The target was a NifB/NifX family molybdenum-iron cluster-binding protein from the TACK group.

Target sequence: MVKLRIAVATDGKNGIDDAVSNVFGRAKTFTIVDVDDEKIISVKVLENPALSYSHGAGPIAIKTLIDDGVKVVIANELGIGASEILQQHNIIYIQEKPGTNAGAAIKNALRTQNKKS

Starting binder sequence: DVTVELEGKEVTIRNKKGKLLAVATLKDSKKIDGIEYLYYNMYDDDSDDPVGRIKVKAKNGNVYSAIKEILEKDPDDPYKNKSRIKETIYYKVQ

Co-folded model of the target and the binder:
Amino acid sequence: MVKLRIAVATDGKNGIDDAVSNVFGRAKTFTIVDVDDEKIISVKVLENPALSYSHGAGPIAIKTLIDDGVKVVIANELGIGASEILQQHNIIYIQEKPGTNAGAAIKNALRTQNKKS
Amino acid sequence: DVTVELEGKEVTIRNKKGKLLAVATLKDSKKIDGIEYLYYNMYDDDSDDPVGRIKVKAKNGNVYSAIKEILEKDPDDPYKNKSRIKETIYYKVQ
């Protein structure tokens, strides 16, 4: 049984009813779900600790998610710094438009992962 | 005091409590007389230009020096695309 942890960059605390944020590194929250056999089995909302930093917020945000066991990141855009860290850790990045429902974004990401390995 | 972890092309600097202070990726390195000089660029999300640099010295895989330079555009020459160091932070490496 393979569990998959997915983070969505969000700006609220509404869980899967929230929306994808405009930004990654300075998103207010990350909505983090655990998925088993394509089913969401847990949801948590993490306040983004990188918001307190003047410089290098993106890499700090991505490292925070990596330390939390995240394997898939759903966001609008990633900066160069965050992208470089993400690639080094083989984290899957899936772009979604800002405002997309977080639950829908997760569902779309799971379909994409099933077509690509 | 800080810890400095090198993993692949990544540097991570944390305080004693484990709080992340900086994360960056390697842009250049050189080795002179057994000392590794490692240079990392720091970027904000909305710019392709570095906003800072992390410089690390290591010997036999052991980090003994780490500094962070915060960069700004040189205010004395608006025609040049040069950056200058606004602030240097010297980390006390454990």
């Amino acid at each position: 049984m393979v569990k998959l942890r997915i983070a969505v960059a969000t700006d609220g605390k509404n869980g899967i009813d929230d929306a994808v944020s405009n930004v990654f590194g300075r998103a207010k929250t990350f909505t983090i779900v655990d998925v088993d056999d394509e089913k969401i089995i847990s949801v948590k909302v993490l306040e983004n600790p990188a918001l307190s930093y003047s410089h290098g917020a993106g890499p700090i945000a991505i490292k925070t998610l990596i330390d939390d066991g995240v394997k898939v990141v759903i966001a609008n855009e990633l900066g160069i710094g965050a992208s470089e860290i993400l690639q080094q850790h083989n984290i899957i990045y899936i772009q979604e438009k800002p405002g997309t429902n977080a639950g829908a974004a997760i569902k779309n990401a799971l379909r994409t992962q099933n077509k690509k390995s | 005091d800080v810890t400095v972890e090198l993993e692949g092309k990544e540097v991570t600097i944390r305080n004693k409590k484990g709080k992340l202070l900086a994360v960056a990726t390697l842009k250049d390195s050189k080795k002179i007389d057994g000392i590794e000089y490692l240079y990392y660029n720091m970027y904000d999300d909305d710019s392709d230009d570095p906003v800072g640099r992390i410089k690390v010295k290591a010997k036999n895989g052991n980090v003994y020096s780490a500094i962070k330079e915060i960069l700004e555009k040189d205010p004395d020459d608006p025609y040049k695309n040069k950056s200058r160091i606004k602030e240097t932070i010297y980390y006390k490496v454990q």

All structures and outcomes described here were computed, and none was tested experimentally.

## Round 1: Position 9

K9R was predicted to be neutral. Lysine and arginine at this binder loop position both only grazed the target's Gln88, and binder Glu10 stopped packing against target His89. The starting design was retained.

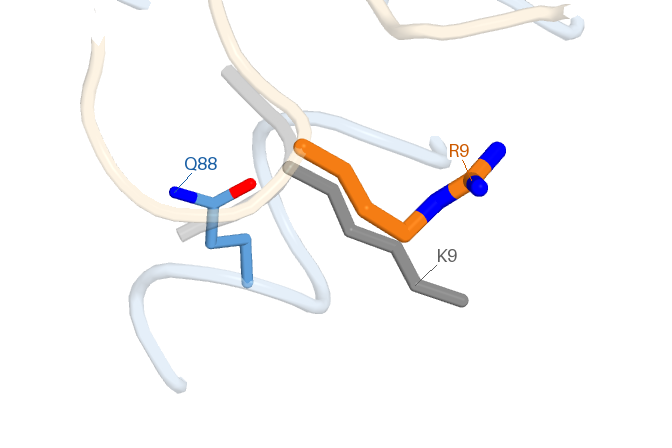
K9R near target Gln88, with the old side chain gray, the new one orange and target residues blue. Throughout, dashed lines are the polar contacts of just the one model drawn; the text counts only contacts that most of the models share.

## Round 2: Positions 9, 20, 71 and 84

Together, K9R, L20I, L71F and R84K ranked better and were carried forward. Binder Arg9 now formed a backbone hydrogen bond with target Gln88, which binder Glu10 also engaged. The binder's Ile20, in a loop, kept leucine's contacts with target Tyr53, Ile60 and Lys63 but lost Thr64. Neither binder position 71 nor 84 made steady contact, and the gain could not be assigned to one substitution.

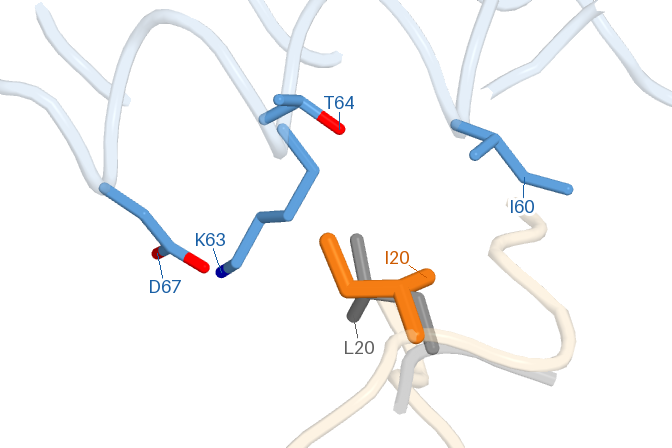
L20I beside target Ile60, Lys63, Thr64 and Asp67.

## Round 3: Positions 14 and 20

R14K with I20Y was computed to be highly unfavorable and was discarded. The variant could not be placed reliably on the target. Binder Arg14, on the second strand, had formed a salt bridge with target Asp67. Lysine may have reproduced it poorly, or tyrosine may have been too bulky beside the target helix bearing Ile60 and Lys63.

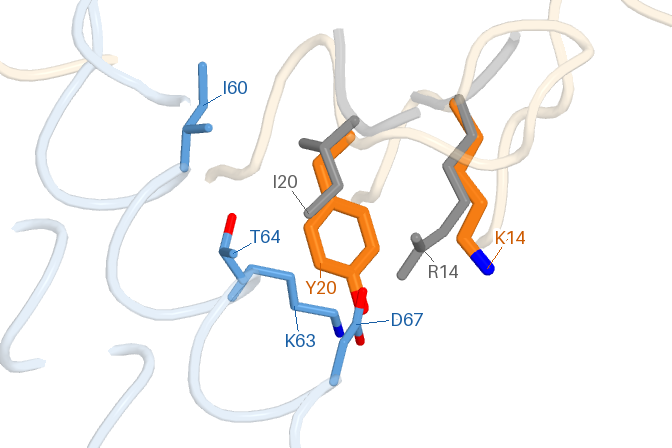
I20Y and R14K laid onto the earlier pose, with target Ile60, Lys63, Thr64 and Asp67.

## Round 4: Positions 21 and 48

Predicted affinity increased with L21H and D48N, and both were kept. Binder His21, like leucine, only brushed target Tyr53 and Ile60. In the binder's loops, Asn48 packed against target Ile80, which aspartate had grazed, and Lys19 gained contact with target Tyr53, although Thr25 on the third strand lost target Ile85. Removing a charge beside hydrophobic Ile80 may have helped, but was not tested alone.

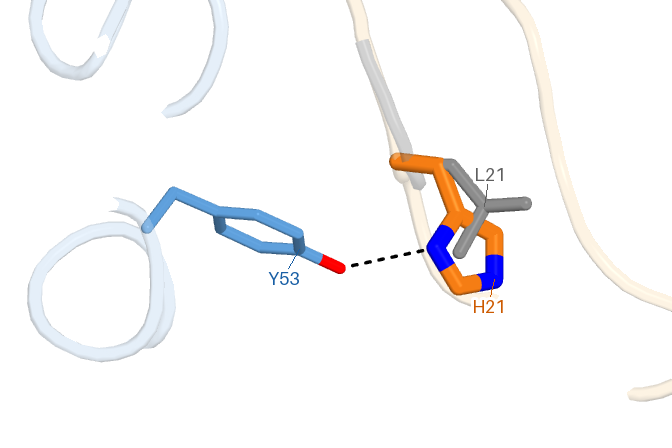
L21H near target Tyr53.

## Round 5: Position 25

T25V was predicted to be beneficial, and this variant became the best design so far. Binder Thr25 had hydrogen-bonded to target Glu84, whereas valine packed against both Glu84 and Ile85. Exchanging a hydroxyl for a methyl probably suited this partly hydrophobic helix face. Binder Arg9 gained a salt bridge with Glu84, while binder Asp44 and Asp45 added contacts with target Ala57 and Gly79, respectively.

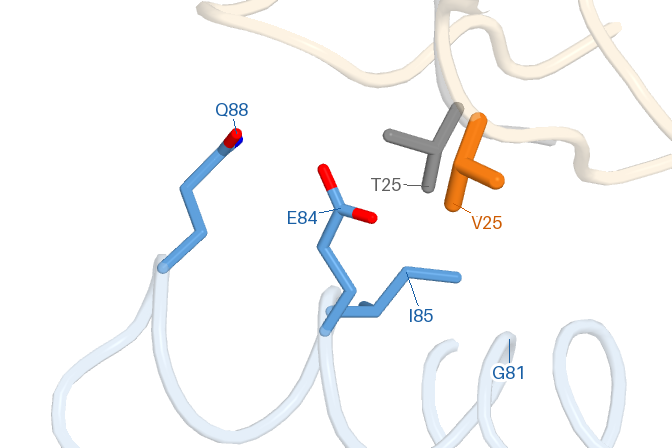
T25V with target Gly81, Glu84, Ile85 and Gln88.

## Round 6: Position 45

D45Y ranked far worse and was dropped. From a binder loop, Asp45 had hydrogen-bonded to the backbone of target Gly25 and Gly79. Tyrosine instead packed against target Gly25, Arg26 and Ala57, and binder Val23 lost target Ile85. Ring packing apparently could not replace a compact carboxylate bridging two target loops.

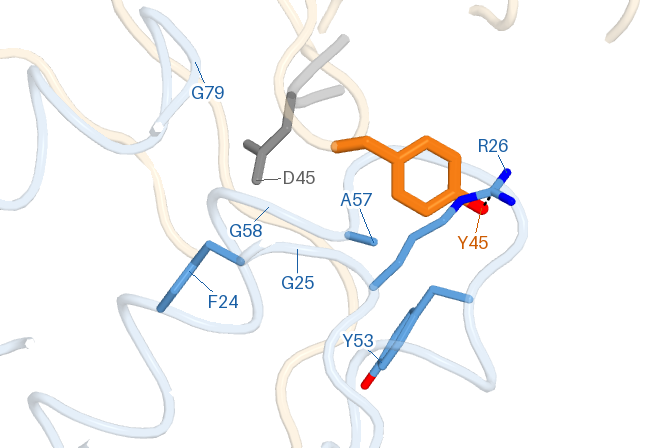
D45Y among target Phe24, Gly25, Arg26, Tyr53, Ala57, Gly58 and Gly79.

## Round 7: Positions 21 and 45

Predicted affinity decreased sharply with H21F and D45S, so neither was kept. Binder Phe21 remained peripheral. Binder Ser45 still bonded to target Gly25, but to Gly79 only backbone to backbone, and binder Asp44 and Val51 stopped packing against target His55. Binder Asn48 gained a backbone bond to target Ile80, yet serine may have anchored the loop less well.

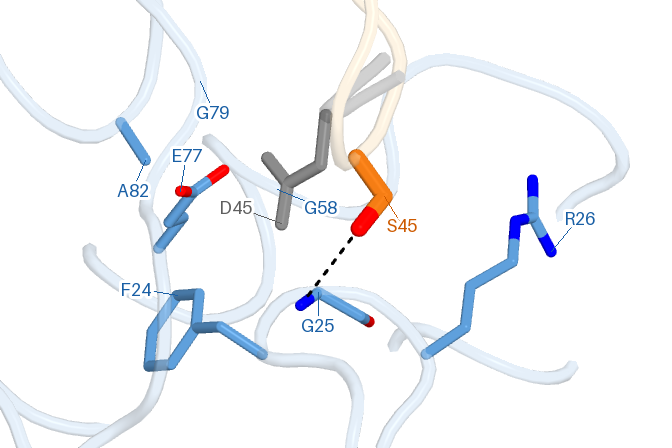
D45S with target Phe24, Gly25, Arg26, Gly58, Glu77, Gly79 and Ala82.

## Round 8: Positions 9, 10, 19 and 20

The combination of R9Q, E10A, K19R and I20Q was predicted to be strongly deleterious and was rejected. No credible binding arrangement emerged. The substitutions removed the charges pairing binder Arg9 with target Glu84 and binder Glu10 with target Lys63, and made the side chain facing target Ile60 polar. Any of these could have contributed.

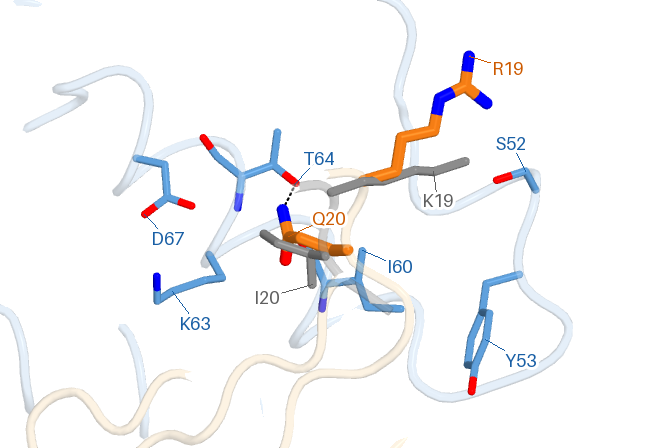
I20Q and K19R with target Ser52, Tyr53, Ile60, Lys63, Thr64 and Asp67.

## Round 9: Position 43

Y43L was computed to be very unfavorable, and tyrosine was retained. Both residues packed from the binder loop against target Ile80 and Gly81, so the contacts did not explain the loss. A flat ring may cover this surface better or help shape the loop.

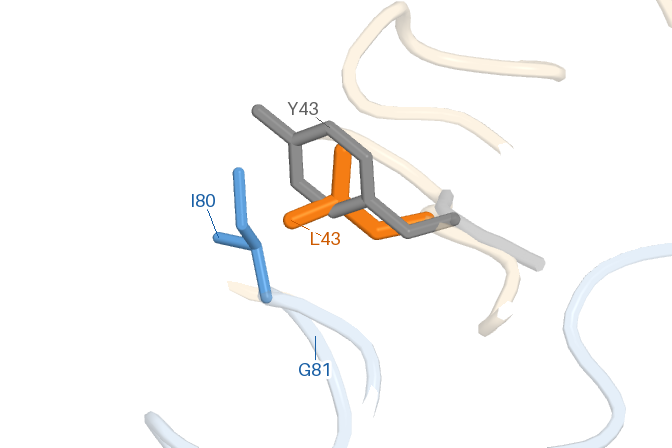
Y43L against target Ile80 and Gly81.

## Round 10: Positions 21, 27, 42 and 91

A variant carrying H21L, K27S, M42Y and Y91F ranked much worse and was set aside. On the binder's fourth strand, Met42 had packed against target His55, and tyrosine added hydrogen bonds to it and reached Gly56. However, binder Val51 lost His55 and binder Asp45 stopped packing against target Gly79, suggesting that the ring displaced its neighbors. The other substituted positions made little or no contact.

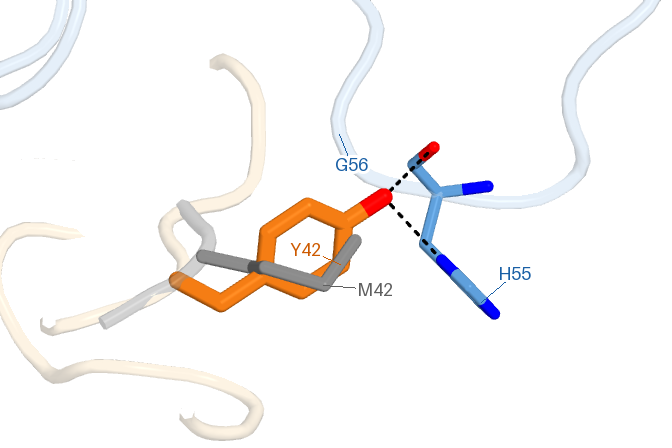
M42Y beside target His55 and Gly56.

## Round 11: Position 44

D44F caused a large decrease in predicted affinity and was not adopted. Binder Asp44 had hydrogen-bonded to the backbone of target Gly56 and Ala57. Phenylalanine lay along target Ser54 to Ala57, but its ring could not make those bonds, a likely reason for the decline. Binder Val23, Met42 and Asp45 also lost packing.

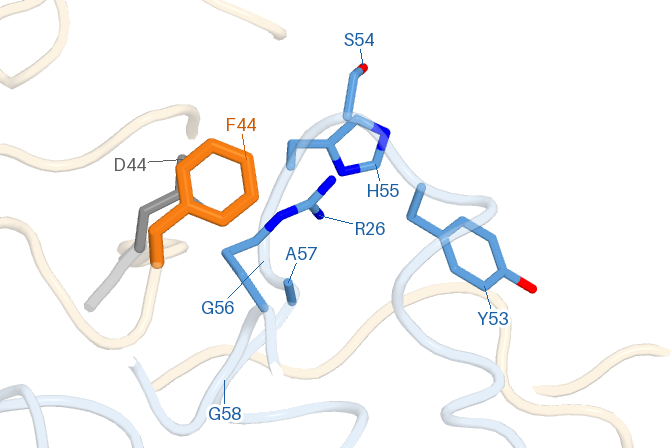
D44F with target Arg26, Tyr53, Ser54, His55, Gly56, Ala57 and Gly58.

## Round 12: Positions 7, 20, 44 and 70

E7D, I20V, D44E and I70Q were jointly predicted to be deleterious, and the best design so far stood. The shorter Asp7, on the binder's first strand, lost the salt bridge to target Lys63, while binder Val20 preserved isoleucine's contacts. Binder Glu44 kept the backbone bonds and paired with target Arg26, but no longer packed against His55. Binder Gln70 added a hydrogen bond to target Ser54. The new polar contacts apparently did not offset the losses.

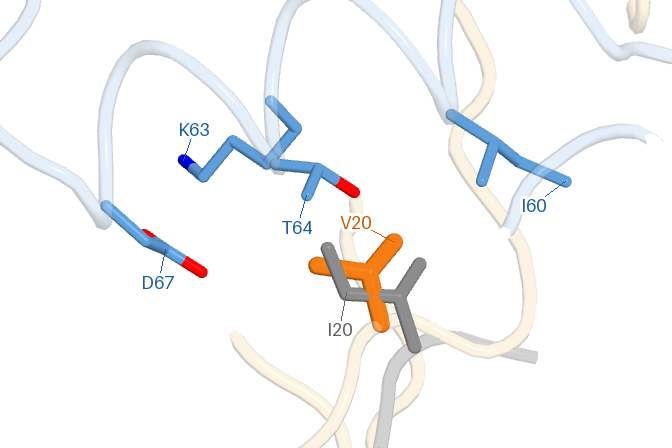
I20V beside target Ile60, Lys63, Thr64 and Asp67.

## Round 13: Positions 20 and 43

I20R with Y43L ranked far worse and was discarded. Binder Arg20 gained a salt bridge to target Asp67 but gave up Ile60, and binder Leu43 missed target Gly81. Binder Glu7 and Arg9 lost their bonds to target Gln88, and Arg9 its pairing with Glu84. Because Y43L had ranked poorly alone, arginine's share was uncertain.

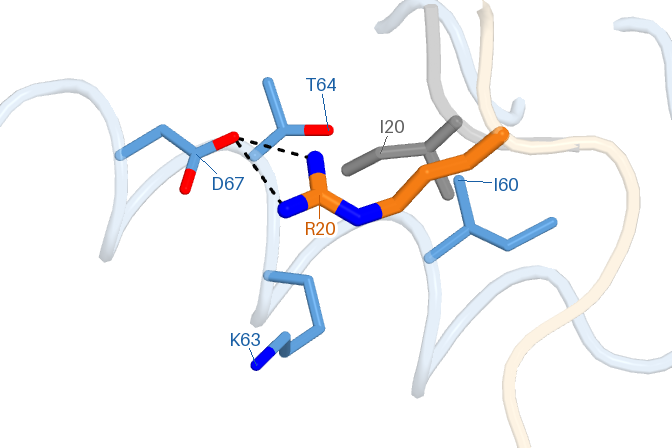
I20R with target Ile60, Lys63, Thr64 and Asp67.

## Round 14: Positions 10 and 22

Predicted affinity fell steeply with E10D and A22V, which were not kept. Binder Asp10, on the second strand, still hydrogen-bonded to target Gln88 and His89, but lost glutamate's salt bridge to Lys63 and its packing, including against Ile85. It was probably too short to span both helices. Binder Val22 made no steady contact, and binder Met42, Asp45 and Asn48 lost packing.

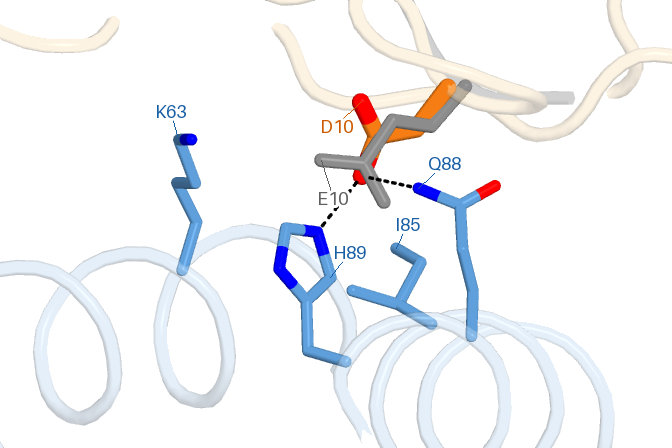
E10D with target Lys63, Ile85, Gln88 and His89.

## Round 15: Positions 23, 25, 42 and 45

The set V23L, V25D, M42Q and D45W was computed to be highly unfavorable and was dropped. Its placement on the target was too uncertain to interpret. Binder Val23 had nestled among target Pro59, Ile60, Lys63 and Ile85, where leucine may have been crowded. Binder Asp25 could have repelled target Glu84, and binder Trp45 lacked the anchoring carboxylate.

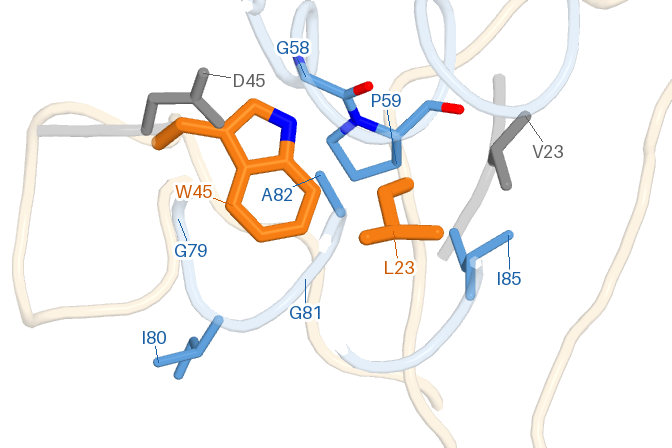
D45W and V23L laid onto the earlier pose, with target Gly58, Pro59, Gly79, Ile80, Gly81, Ala82 and Ile85.

## Round 16: Positions 42 and 44

M42N and D44F together were predicted to be strongly deleterious and were rejected. Binder Asn42 scarcely reached target His55, and binder Phe44 packed against target Arg26, Ser54 and His55 without aspartate's backbone bonds. Binder Asp45 also lost its bond to target Gly25. The outcome resembled D44F alone, leaving asparagine's effect unclear.

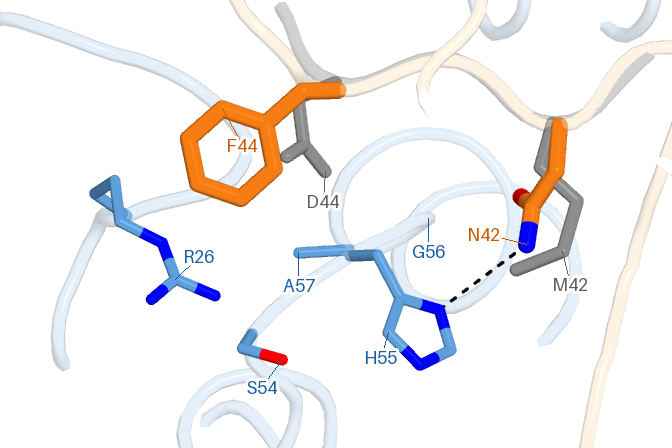
D44F and M42N with target Arg26, Ser54, His55, Gly56 and Ala57.

## Round 17: Positions 7, 20, 21 and 45

The variant with E7D, I20S, H21M and D45Q ranked much worse and was not retained. Binder Asp7 again missed target Lys63, and binder Ser20 was probably too small to pack against target Ile60, although binder Met21 gained target Tyr53. Binder Gln45 bonded to the backbone of target Gly25 and Glu77, abandoning Gly79.

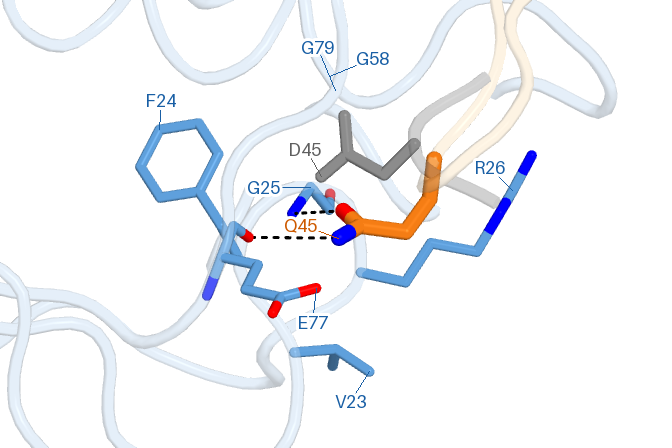
D45Q with target Val23, Phe24, Gly25, Arg26, Gly58, Glu77 and Gly79.

## The resulting design

The best design overall came from round 5 and carried K9R, L20I, L21H, T25V, D48N, L71F and R84K. It ranked far better than the start, with a confidently predicted interface.

Final binder sequence: DVTVELEGREVTIRNKKGKIHAVAVLKDSKKIDGIEYLYYNMYDDDSNDPVGRIKVKAKNGNVYSAIKEIFEKDPDDPYKNKSKIKETIYYKVQ

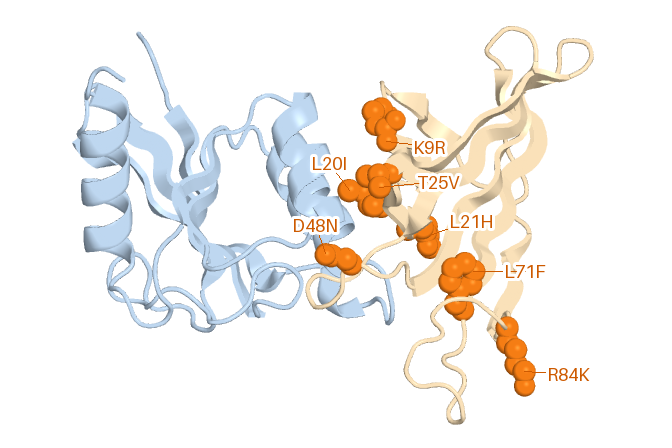
The final complex, with the target pale blue, the binder pale orange and side chains differing from the start as orange spheres.

The predictions favored compact, branched hydrophobic residues at binder positions 20, 23 and 25, against the target helices bearing Ile60 and Ile85. Around them, long charged side chains formed salt bridges: binder Glu7 and Glu10 with target Lys63, binder Arg9 with target Glu84, and binder Arg14 with target Asp67. Binder Asp44 and Asp45 supplied carboxylates to the target backbone at Gly56, Ala57, Gly25 and Gly79. Binder Tyr43 and Asn48 covered target Ile80, while binder Met42, Val51 and Ile70 packed against target His55.

Single substitutions gave the clearest evidence, favoring valine over threonine at binder position 25 and tyrosine over leucine at 43, and disfavoring aromatic rings at 44 and 45. Less certainly, the predictions argued against shortening binder Glu7 or Glu10, or placing bulky or polar residues at position 20. New contacts generally did not compensate for lost backbone hydrogen bonds or hydrophobic packing.